# Fitting an antibody to a mixed polar and nonpolar surface

A surface that mixes exposed leucines and valine with histidines, an aspartate and backbone groups poses a double problem: a binder must cover the nonpolar groups while replacing the water around the polar ones. Here that surface belonged to an amniote Rho guanine nucleotide exchange factor 17-like protein, possibly a single domain, and the binder was an antibody Fv. All structures and binding effects were computed, not measured.

Target sequence: MVAVGGKLWCGCQNRIVILKTSTLLQEHTFLVGQDSHRSVTCLVTSSVGIWVTLQGSAQVRLYHPASYDQLAEVDVTPPVHKMLA

Starting antibody: VH: DVQLQESGPSLVKPSQTLSLTCSVTGDSIDDDFWSWIRKFPGNRLEYMGFVYLLGITNYNPSLKSRISITRDTSKNQYYLDLNSVTTEDTATYYCANLITEYWGQGTLVTVSA VL: DIVLTQSPATLSVTPGNSVSLSCRASQSFEDTLHWYQQKSHESPRLLIKYAKELMSGIPSRFSGSGSGTDFTLSINSVETEDFGMYFCQQRFSTSHTFGGGTKLEIK

Co-folded model of the target and the binder:
């Protein structure tokens, strides 16, 4: 999980759960992908937003830190941290 | 106070490039993503694309071969270029920031011989 | 790509009556669905984000419901200023697709 702008971004299965850091109450949740068998594996903050990876996926998704909109989806060479079956 | 204003030609001939400018005041275009949306004569809206930080762009797949969205942060402007237009590109074009929900007033562009 | 189908295409209503506008998605995405209103000669205005969250300054007669593929915008006791176009938009994918719209008009 990562902290961004007073919020905690937590991976749970194929979802991100957003918690308000001051209260720890859930503020929002959204799907990252449509396959419920692919869990969130990495969350990385950057100057352009939060990058999210899913188990077994070669795609990295960029999300806006305030609106939670998906801004980009990039195909990558299988990353070193990619999970093996 | 944020204002967005579309500018450009109101009439474009088929096969030419439609080029529009969005001028932004009251906010820097260095932050957030900045979008183009159009409304066709039948009142249908179409998301066209956005430009974001570090020149990251996203385009509607239906327009991907013809569209380019760019920005000039020194002028606080961003741009739409739509190549090879046809009469089906006749629409009211809006610039918008979909984070803050500020929209331009829209500009009608007619594609006609 | 995600297709949003709005129905009905046109809805005629007498002011004071309540209406519901439908938006159906070709793929399930939980609640990343937003509702816009566009009146004649105006720019679109965001009414509801994330299917159910009413935007600040929007009258409480507007409400949203649904999740997954089936979404509804409800207007309790339609007022004359409510006539115009209503669009749903998905922001689950980077295509940010709009629905085809529903025209709300006076009966």
């Amino acid at each position: 999980m990562v902290a961004v702008g007073g919020k905690l971004w937590c991976g749970c299965q194929n979802r991100i759960v957003i918690l308000k850091t001051s209260t720890l109450l859930q503020e929002h949740t959204f799907l990252v992908g449509q396959d419920s068998h692919r869990s969130v594996t990495c969350l990385v903050t950057s100057s352009v937003g939060i990058w999210v990876t899913l188990q077994g996926s070669a795609q990295v998704r960029l999300y806006h830190p305030a609106s939670y909109d998906q801004l980009a989806e990039v195909d990558v060479t299988p990353p070193v941290h990619k999970m093996l079956a | 106070d944020v204002q967005l204003q579309e500018s450009g030609p109101s009439l474009v001939k088929p096969s030419q490039t439609l080029s529009l400018t969005c001028s932004v005041t009251g906010d820097s275009i260095d932050d957030d993503f900045w979008s183009w949306i159009r409304k066709f004569p039948g009142n249908r809206l179409e998301y066209m694309g956005f430009v974001y930080l570090l020149g990251i762009t996203n385009y509607n797949p239906s327009l991907k071969s013809r569209i380019s969205i760019t920005r000039d942060t020194s002028k606080n402007q961003y741009y739409l270029d739509l190549n090879s237009v046809t009469t089906e590109d006749t629409a009211t074009y809006y610039c918008a920031n979909l984070i803050t929900e500020y929209w331009g007033q829209g500009t009608l562009v007619t594609v006609s011989a | 790509d995600i297709v949003l189908t709005q129905s009905p295409a046109t809805l005629s209503v007498t002011p004071g009556n309540s209406v519901s506008l439908s938006c159906r998605a070709s793929q399930s995405f939980e609640d990343t669905l937003h509702w816009y209103q566009q009146k004649s000669h105006e720019s679109p205005r965001l009414l509801i984000k994330y299917a159910k969250e009413l935007m600040s300054g929007i009258p409480s007669r507007f409400s949203g419901s649904g999740s997954g593929t089936d979404f509804t915008l409800s207007i309790n006791s339609v007022e004359t200023e409510d006539f115009g176009m209503y669009f749903c938009q998905q922001r689950f994918s980077t295509s940010h697709t709009f629905g085809g719209g529903t025209k709300l008009e006076i009966k």

Numbering runs sequentially along each chain. Antibody residues are marked VH or VL, and unmarked residues belong to the target. Each variant was made from the template, the best design so far.

## Variant 1

VH D to S at position 32 had essentially no predicted effect on binding. The CDR-H1 aspartate had hydrogen-bonded to target H64, which serine only grazed, suggesting that this bond contributed little. The template was retained.

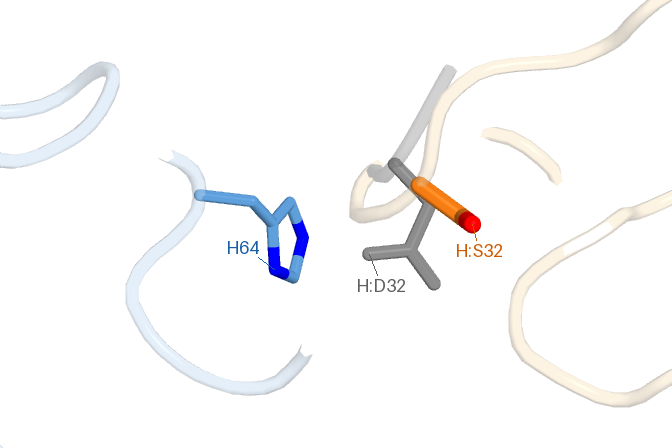
VH D to S at position 32 beside H64, with the old side chain gray, the new one orange and the target blue. Dashes in these pictures mark polar contacts in a single prediction; the text counts only contacts that most of the models share.

## Variant 2

With the template as the baseline, VH F to Y at position 33, VL T to K at position 32 and VL S to T at position 93 together raised predicted affinity. VH Y33 kept ring contacts with D69 and L71, lost one with H64, and added a hydrogen bond to D69. Where threonine had scarcely reached F30, the longer VL K32 lay against F30 and Y68 and bonded to the Y68 backbone. VL position 93 remained marginal to Q70. The new hydrogen bonds plausibly helped, although no mutation was isolated. All three entered the template.

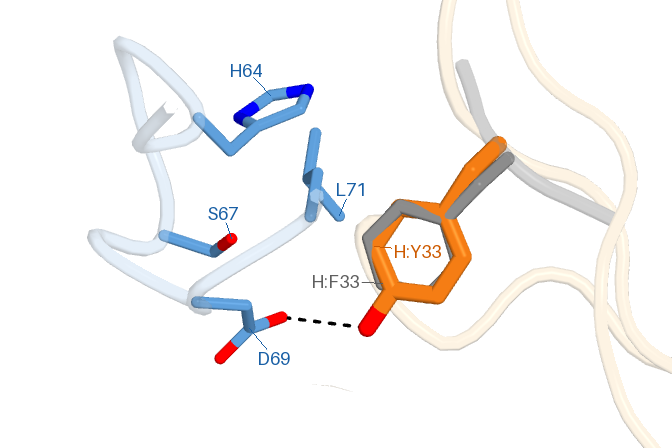
VH F to Y at position 33, with target H64, S67, D69 and L71.

## Variant 3

The VL K to E substitution at position 32 reduced predicted affinity. Glutamate still touched F30 and found a hydrogen bond to H28, but lost both interactions with Y68. A carboxylate cannot donate a hydrogen bond to a backbone carbonyl, and nearby D69 may have repelled it. Lysine stayed.

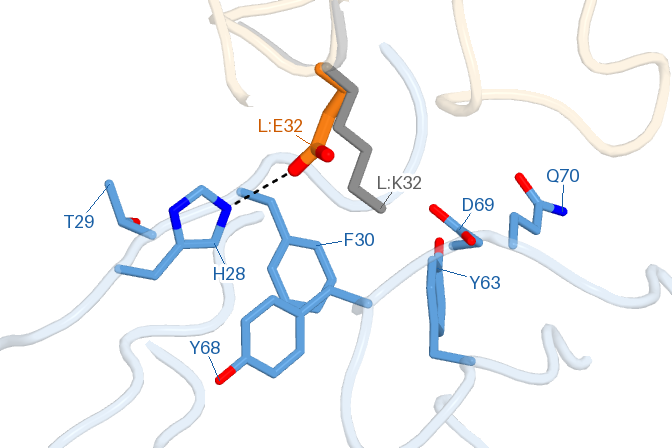
VL K to E at position 32, with target H28, F30, Y68 and D69.

## Variant 4

VH I to V at position 99, VL F to V at position 29 and VL E to D at position 30 had little net effect on predicted binding. VH V99 touched S67 as well as H64, while VL V29 lost a marginal contact with L31. VL D30 exchanged a salt bridge with R15 for a hydrogen bond to the L31 backbone. Gains and losses may have cancelled, and none of the mutations was kept.

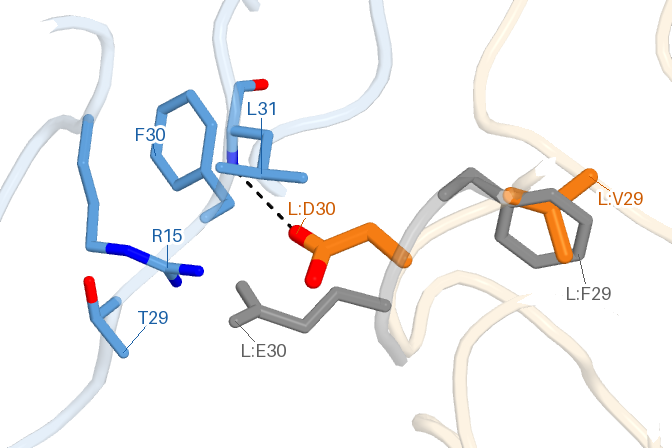
VL E to D at position 30 and F to V at position 29, with target R15 and L31.

## Variant 5

Relative to the template, VH D to S at position 32, VH Y to L at position 52 and VL E to F at position 30 lowered predicted affinity. Each removed a polar interaction: with H64, the V48 backbone and R15, respectively. VH L52 also lost contact with L62 and H64. The packing of VL F30 against R15, T29 and L31 apparently did not compensate, and the set was discarded.

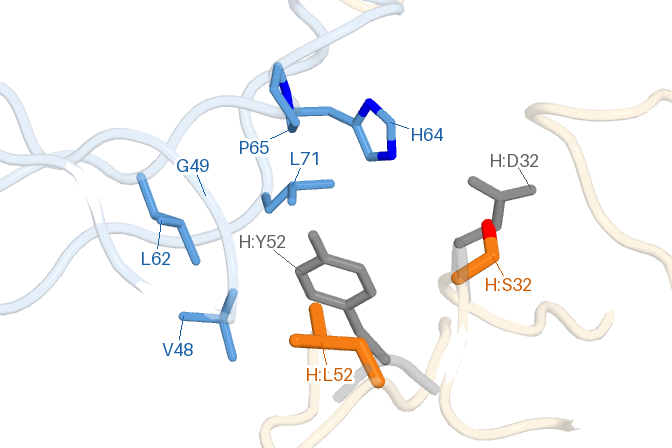
VH Y to L at position 52 and D to S at position 32, with target V48, L62 and H64.

## Variant 6

The VH F to W substitution at position 50 reduced predicted affinity and was dropped. Either ring rested on L71, but with tryptophan, VH Y52 lost L62 and VL H96 lost its bond to the Q70 backbone. The larger ring may have displaced its neighbors.

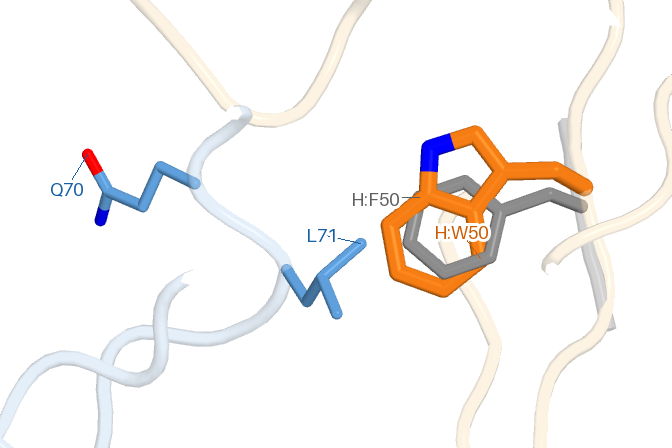
VH F to W at position 50, with target Q70 and L71.

## Variant 7

VH Y to K at position 52 was predicted to be unfavorable. The CDR-H2 tyrosine had bonded to the V48 backbone and covered V48, L62, H64 and L71. Lysine touched only V48, and VH Y33 lost its hold on D69. A flexible cation seemed poorly suited to this largely nonpolar patch, and tyrosine remained.

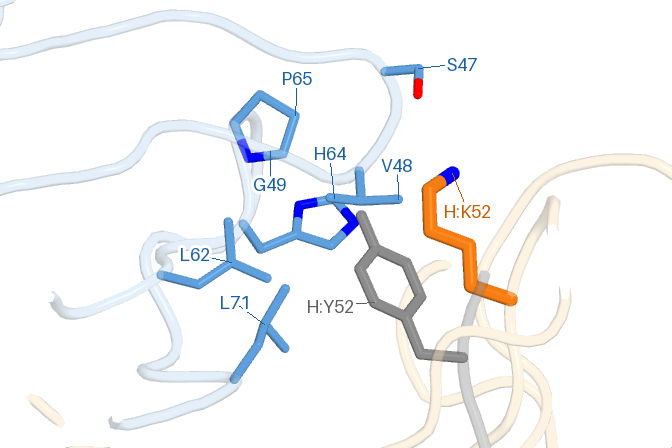
VH Y to K at position 52, with target V48, L62, H64 and L71.

## Variant 8

VL Q to R at position 27 kept predicted affinity at the template's baseline. Both long, polar side chains touched Q34 and hydrogen-bonded to it, so the added charge apparently offered nothing. Glutamine was retained.

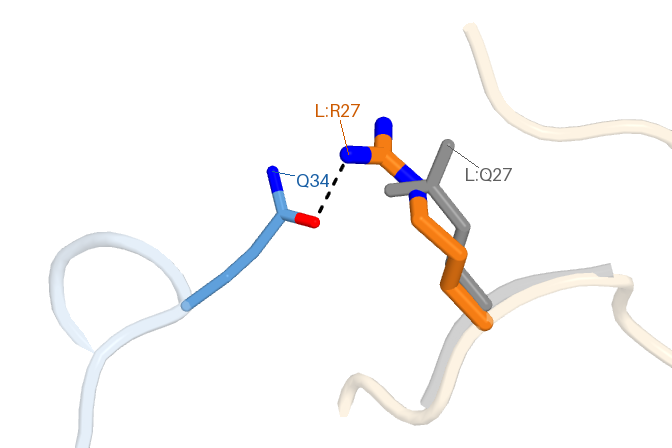
VL Q to R at position 27, with target Q34.

## Variant 9

The substitutions VH Y to W at position 52, VL S to T at position 28 and VL R to N at position 91 greatly reduced predicted affinity. VH W52 preserved most tyrosine contacts, though not L62, and VL T28 kept its backbone bond to Q34. VL N91 replaced the salt bridge and packing at D69 with a hydrogen bond alone. Losing that charge pair was a plausible but unisolated cause. The template stood.

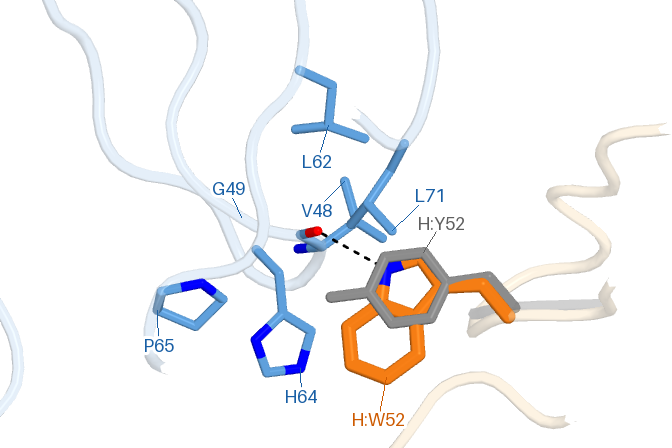
VH Y to W at position 52, with target V48, L62, H64 and L71.

## Variant 10

VL F to L at position 29 was predicted to be strongly unfavorable and was discarded. Losing phenylalanine's faint contact with L31 hardly explained this. However, VL S28 lost its bond to Q34, VL K32 left Y68 and VL F92 left G33, suggesting that the ring had helped position the light-chain loops.

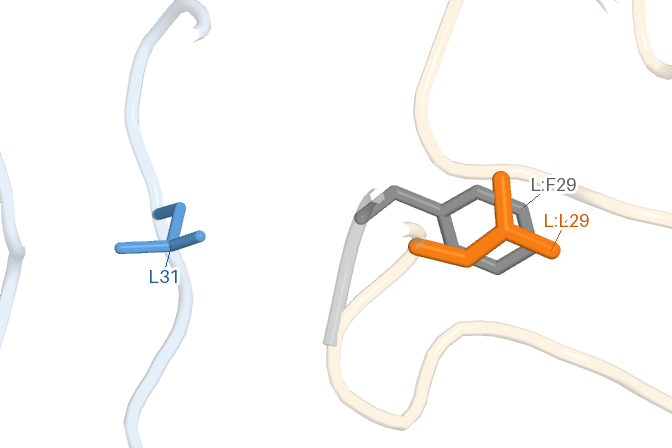
VL F to L at position 29, with target L31.

## Variant 11

Against the template, VH F to V at position 50 lowered predicted affinity. Valine no longer held L71, and although new contacts formed nearby, the hydrogen bonds from VH Y33 to D69 and VH Y52 to V48 disappeared. With larger and smaller replacements both disfavored, phenylalanine appeared to fit the space, and it stayed.

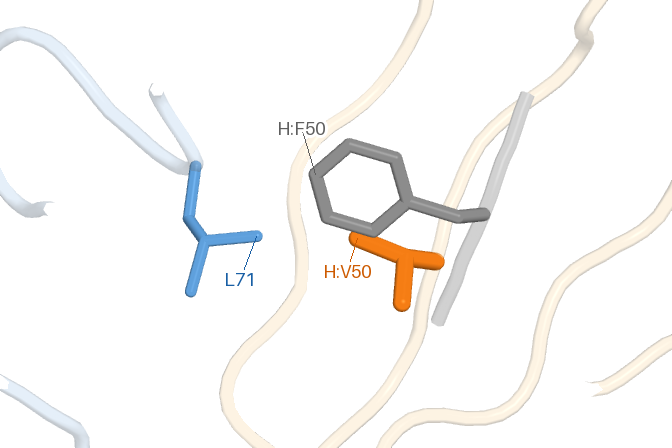
VH F to V at position 50, with target L71.

## Variant 12

The VL F to L substitution at position 92 reduced predicted affinity and was not kept. The CDR-L3 ring had spanned L31, G33 and Q34, whereas leucine reached only L31. A flat ring probably covered the backbone around glycine better. Hydrogen bonds from VL S28 and VL H96 were also lost.

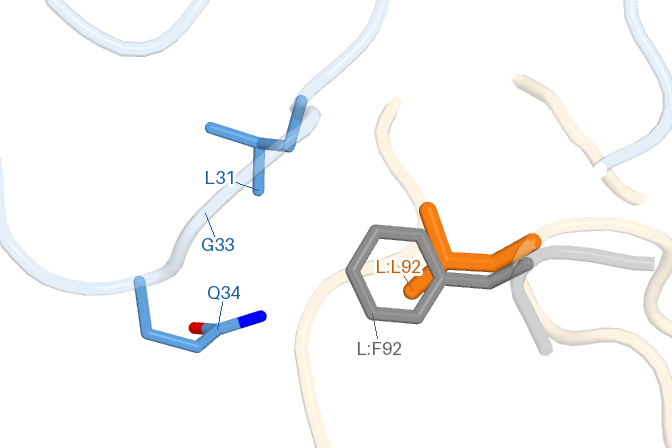
VL F to L at position 92, with target L31, G33 and Q34.

## Variant 13

VL E to D at position 30, now alone, was predicted to be favorable and joined the template. The shorter acid gave up the R15 salt bridge but added contact with F30 and bonded to the L31 backbone, while VL D31 gained a bond to H28. It may have seated CDR-L1 more closely against this strand. In variant 4, the accompanying mutations had apparently masked the benefit.

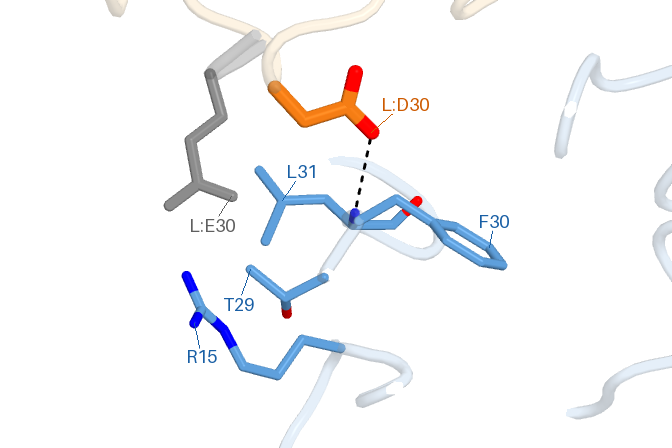
VL E to D at position 30, with target R15, F30 and L31.

## Variant 14

With the new template as the baseline, VH Y to E at position 52 left predicted affinity about level. Glutamate touched V48 but lost the backbone bond and the contacts with L62 and L71. The contacts did not explain why this was tolerated when lysine was not; the opposite charge or the changed template may have mattered. Tyrosine was retained.

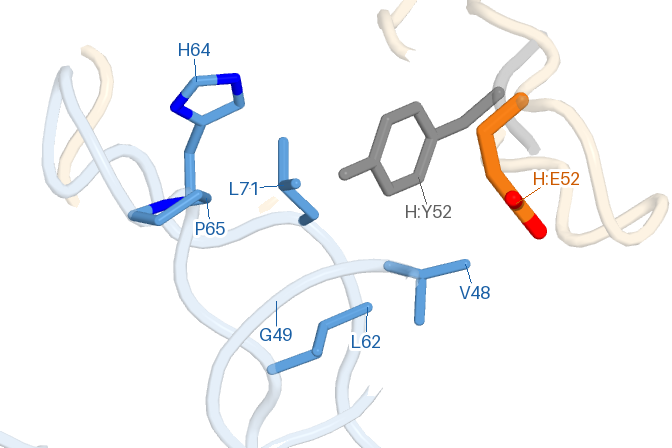
VH Y to E at position 52, with target V48, L62 and L71.

## Variant 15

The VH I to A substitution at position 99 enhanced predicted affinity and was adopted. Alanine in CDR-H3 still touched H64, while VL K32 regained F30 and VL T94 exchanged packing against Q70 for a hydrogen bond. Removing bulk may have let the light chain settle more favorably.

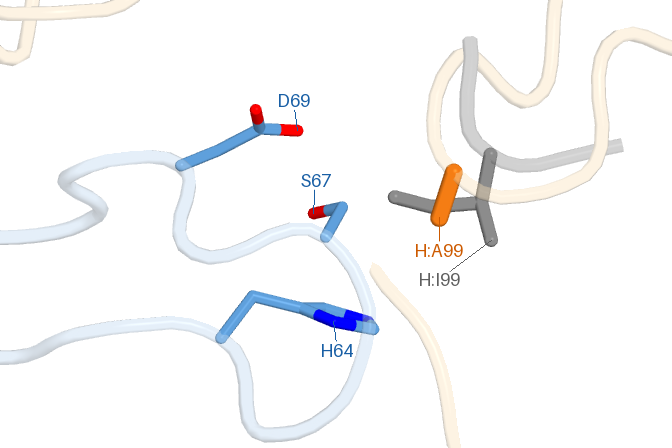
VH I to A at position 99, with target H64, S67 and D69.

## Variant 16

VH D to E at position 32 had no appreciable predicted effect and was not adopted. Glutamate kept the hydrogen bond to H64 and added packing there. As with serine, the position seemed permissive.

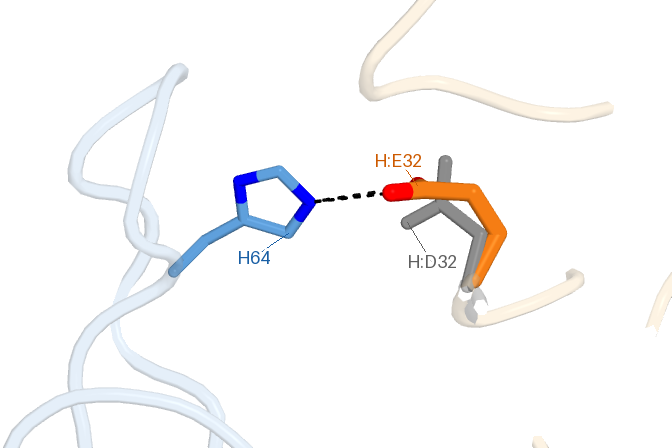
VH D to E at position 32, with target H64.

## Variant 17

Compared with the template, VH L to F at position 53, VL D to S at position 31 and VL H to D at position 96 sharply lowered predicted affinity. VH F53 covered S47 in addition to V48, but VL S31 lost the bond to H28 and VL D96 lost the bond to the Q70 backbone. These polar losses probably outweighed the extra packing, although their shares were unresolved. None of the mutations was kept.

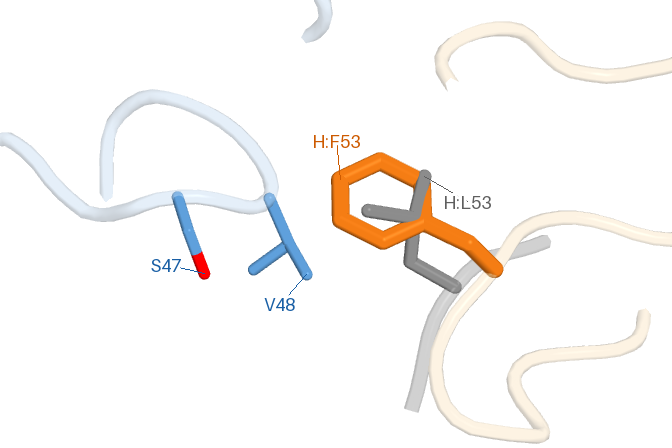
VH L to F at position 53, with target S47 and V48.

## What the predictions favored

Variant 15 was the best design overall, predicted to bind far better than the starting antibody. It carried five mutations, giving VH Y33, VH A99, VL D30, VL K32 and VL T93.

Final sequence: VH: DVQLQESGPSLVKPSQTLSLTCSVTGDSIDDDYWSWIRKFPGNRLEYMGFVYLLGITNYNPSLKSRISITRDTSKNQYYLDLNSVTTEDTATYYCANLATEYWGQGTLVTVSA VL: DIVLTQSPATLSVTPGNSVSLSCRASQSFDDKLHWYQQKSHESPRLLIKYAKELMSGIPSRFSGSGSGTDFTLSINSVETEDFGMYFCQQRFTTSHTFGGGTKLEIK

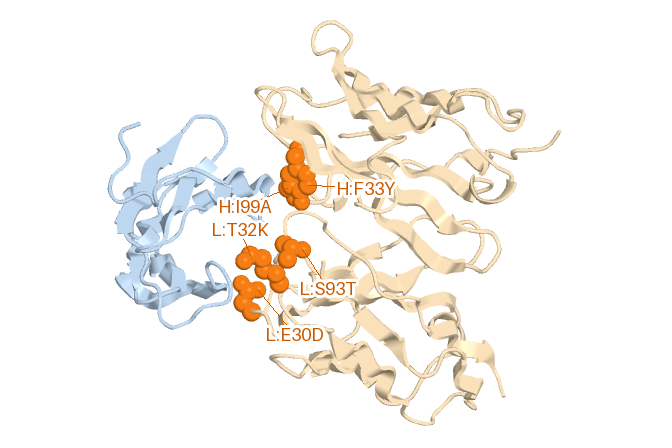
The final complex, with the target pale blue, the antibody pale orange and the mutated side chains as orange spheres.

The predictions favored a polar network around target Y68, D69 and Q70: positive side chains at VL K32 and VL R91, and hydrogen-bonding groups at VH Y33, VL T94 and VL H96. Of these, only the lysine was tested alone. Around that network, they favored phenylalanine at VH position 50 over L71 and at VL position 92 over L31 to Q34, a short acid at VL position 30, and a small residue at VH position 99. VH Y52 covered the V48 patch, although glutamate was tolerated there, and VH position 32 and VL position 27 accepted the polar replacements tried.

The predictions argued against an acid at VL position 32, lysine at VH position 52, resizing VH F50, and combinations that gave up the D69 salt bridge or several hydrogen bonds at once. They also argued against removing the ring of VL F29, even though it scarcely met the target.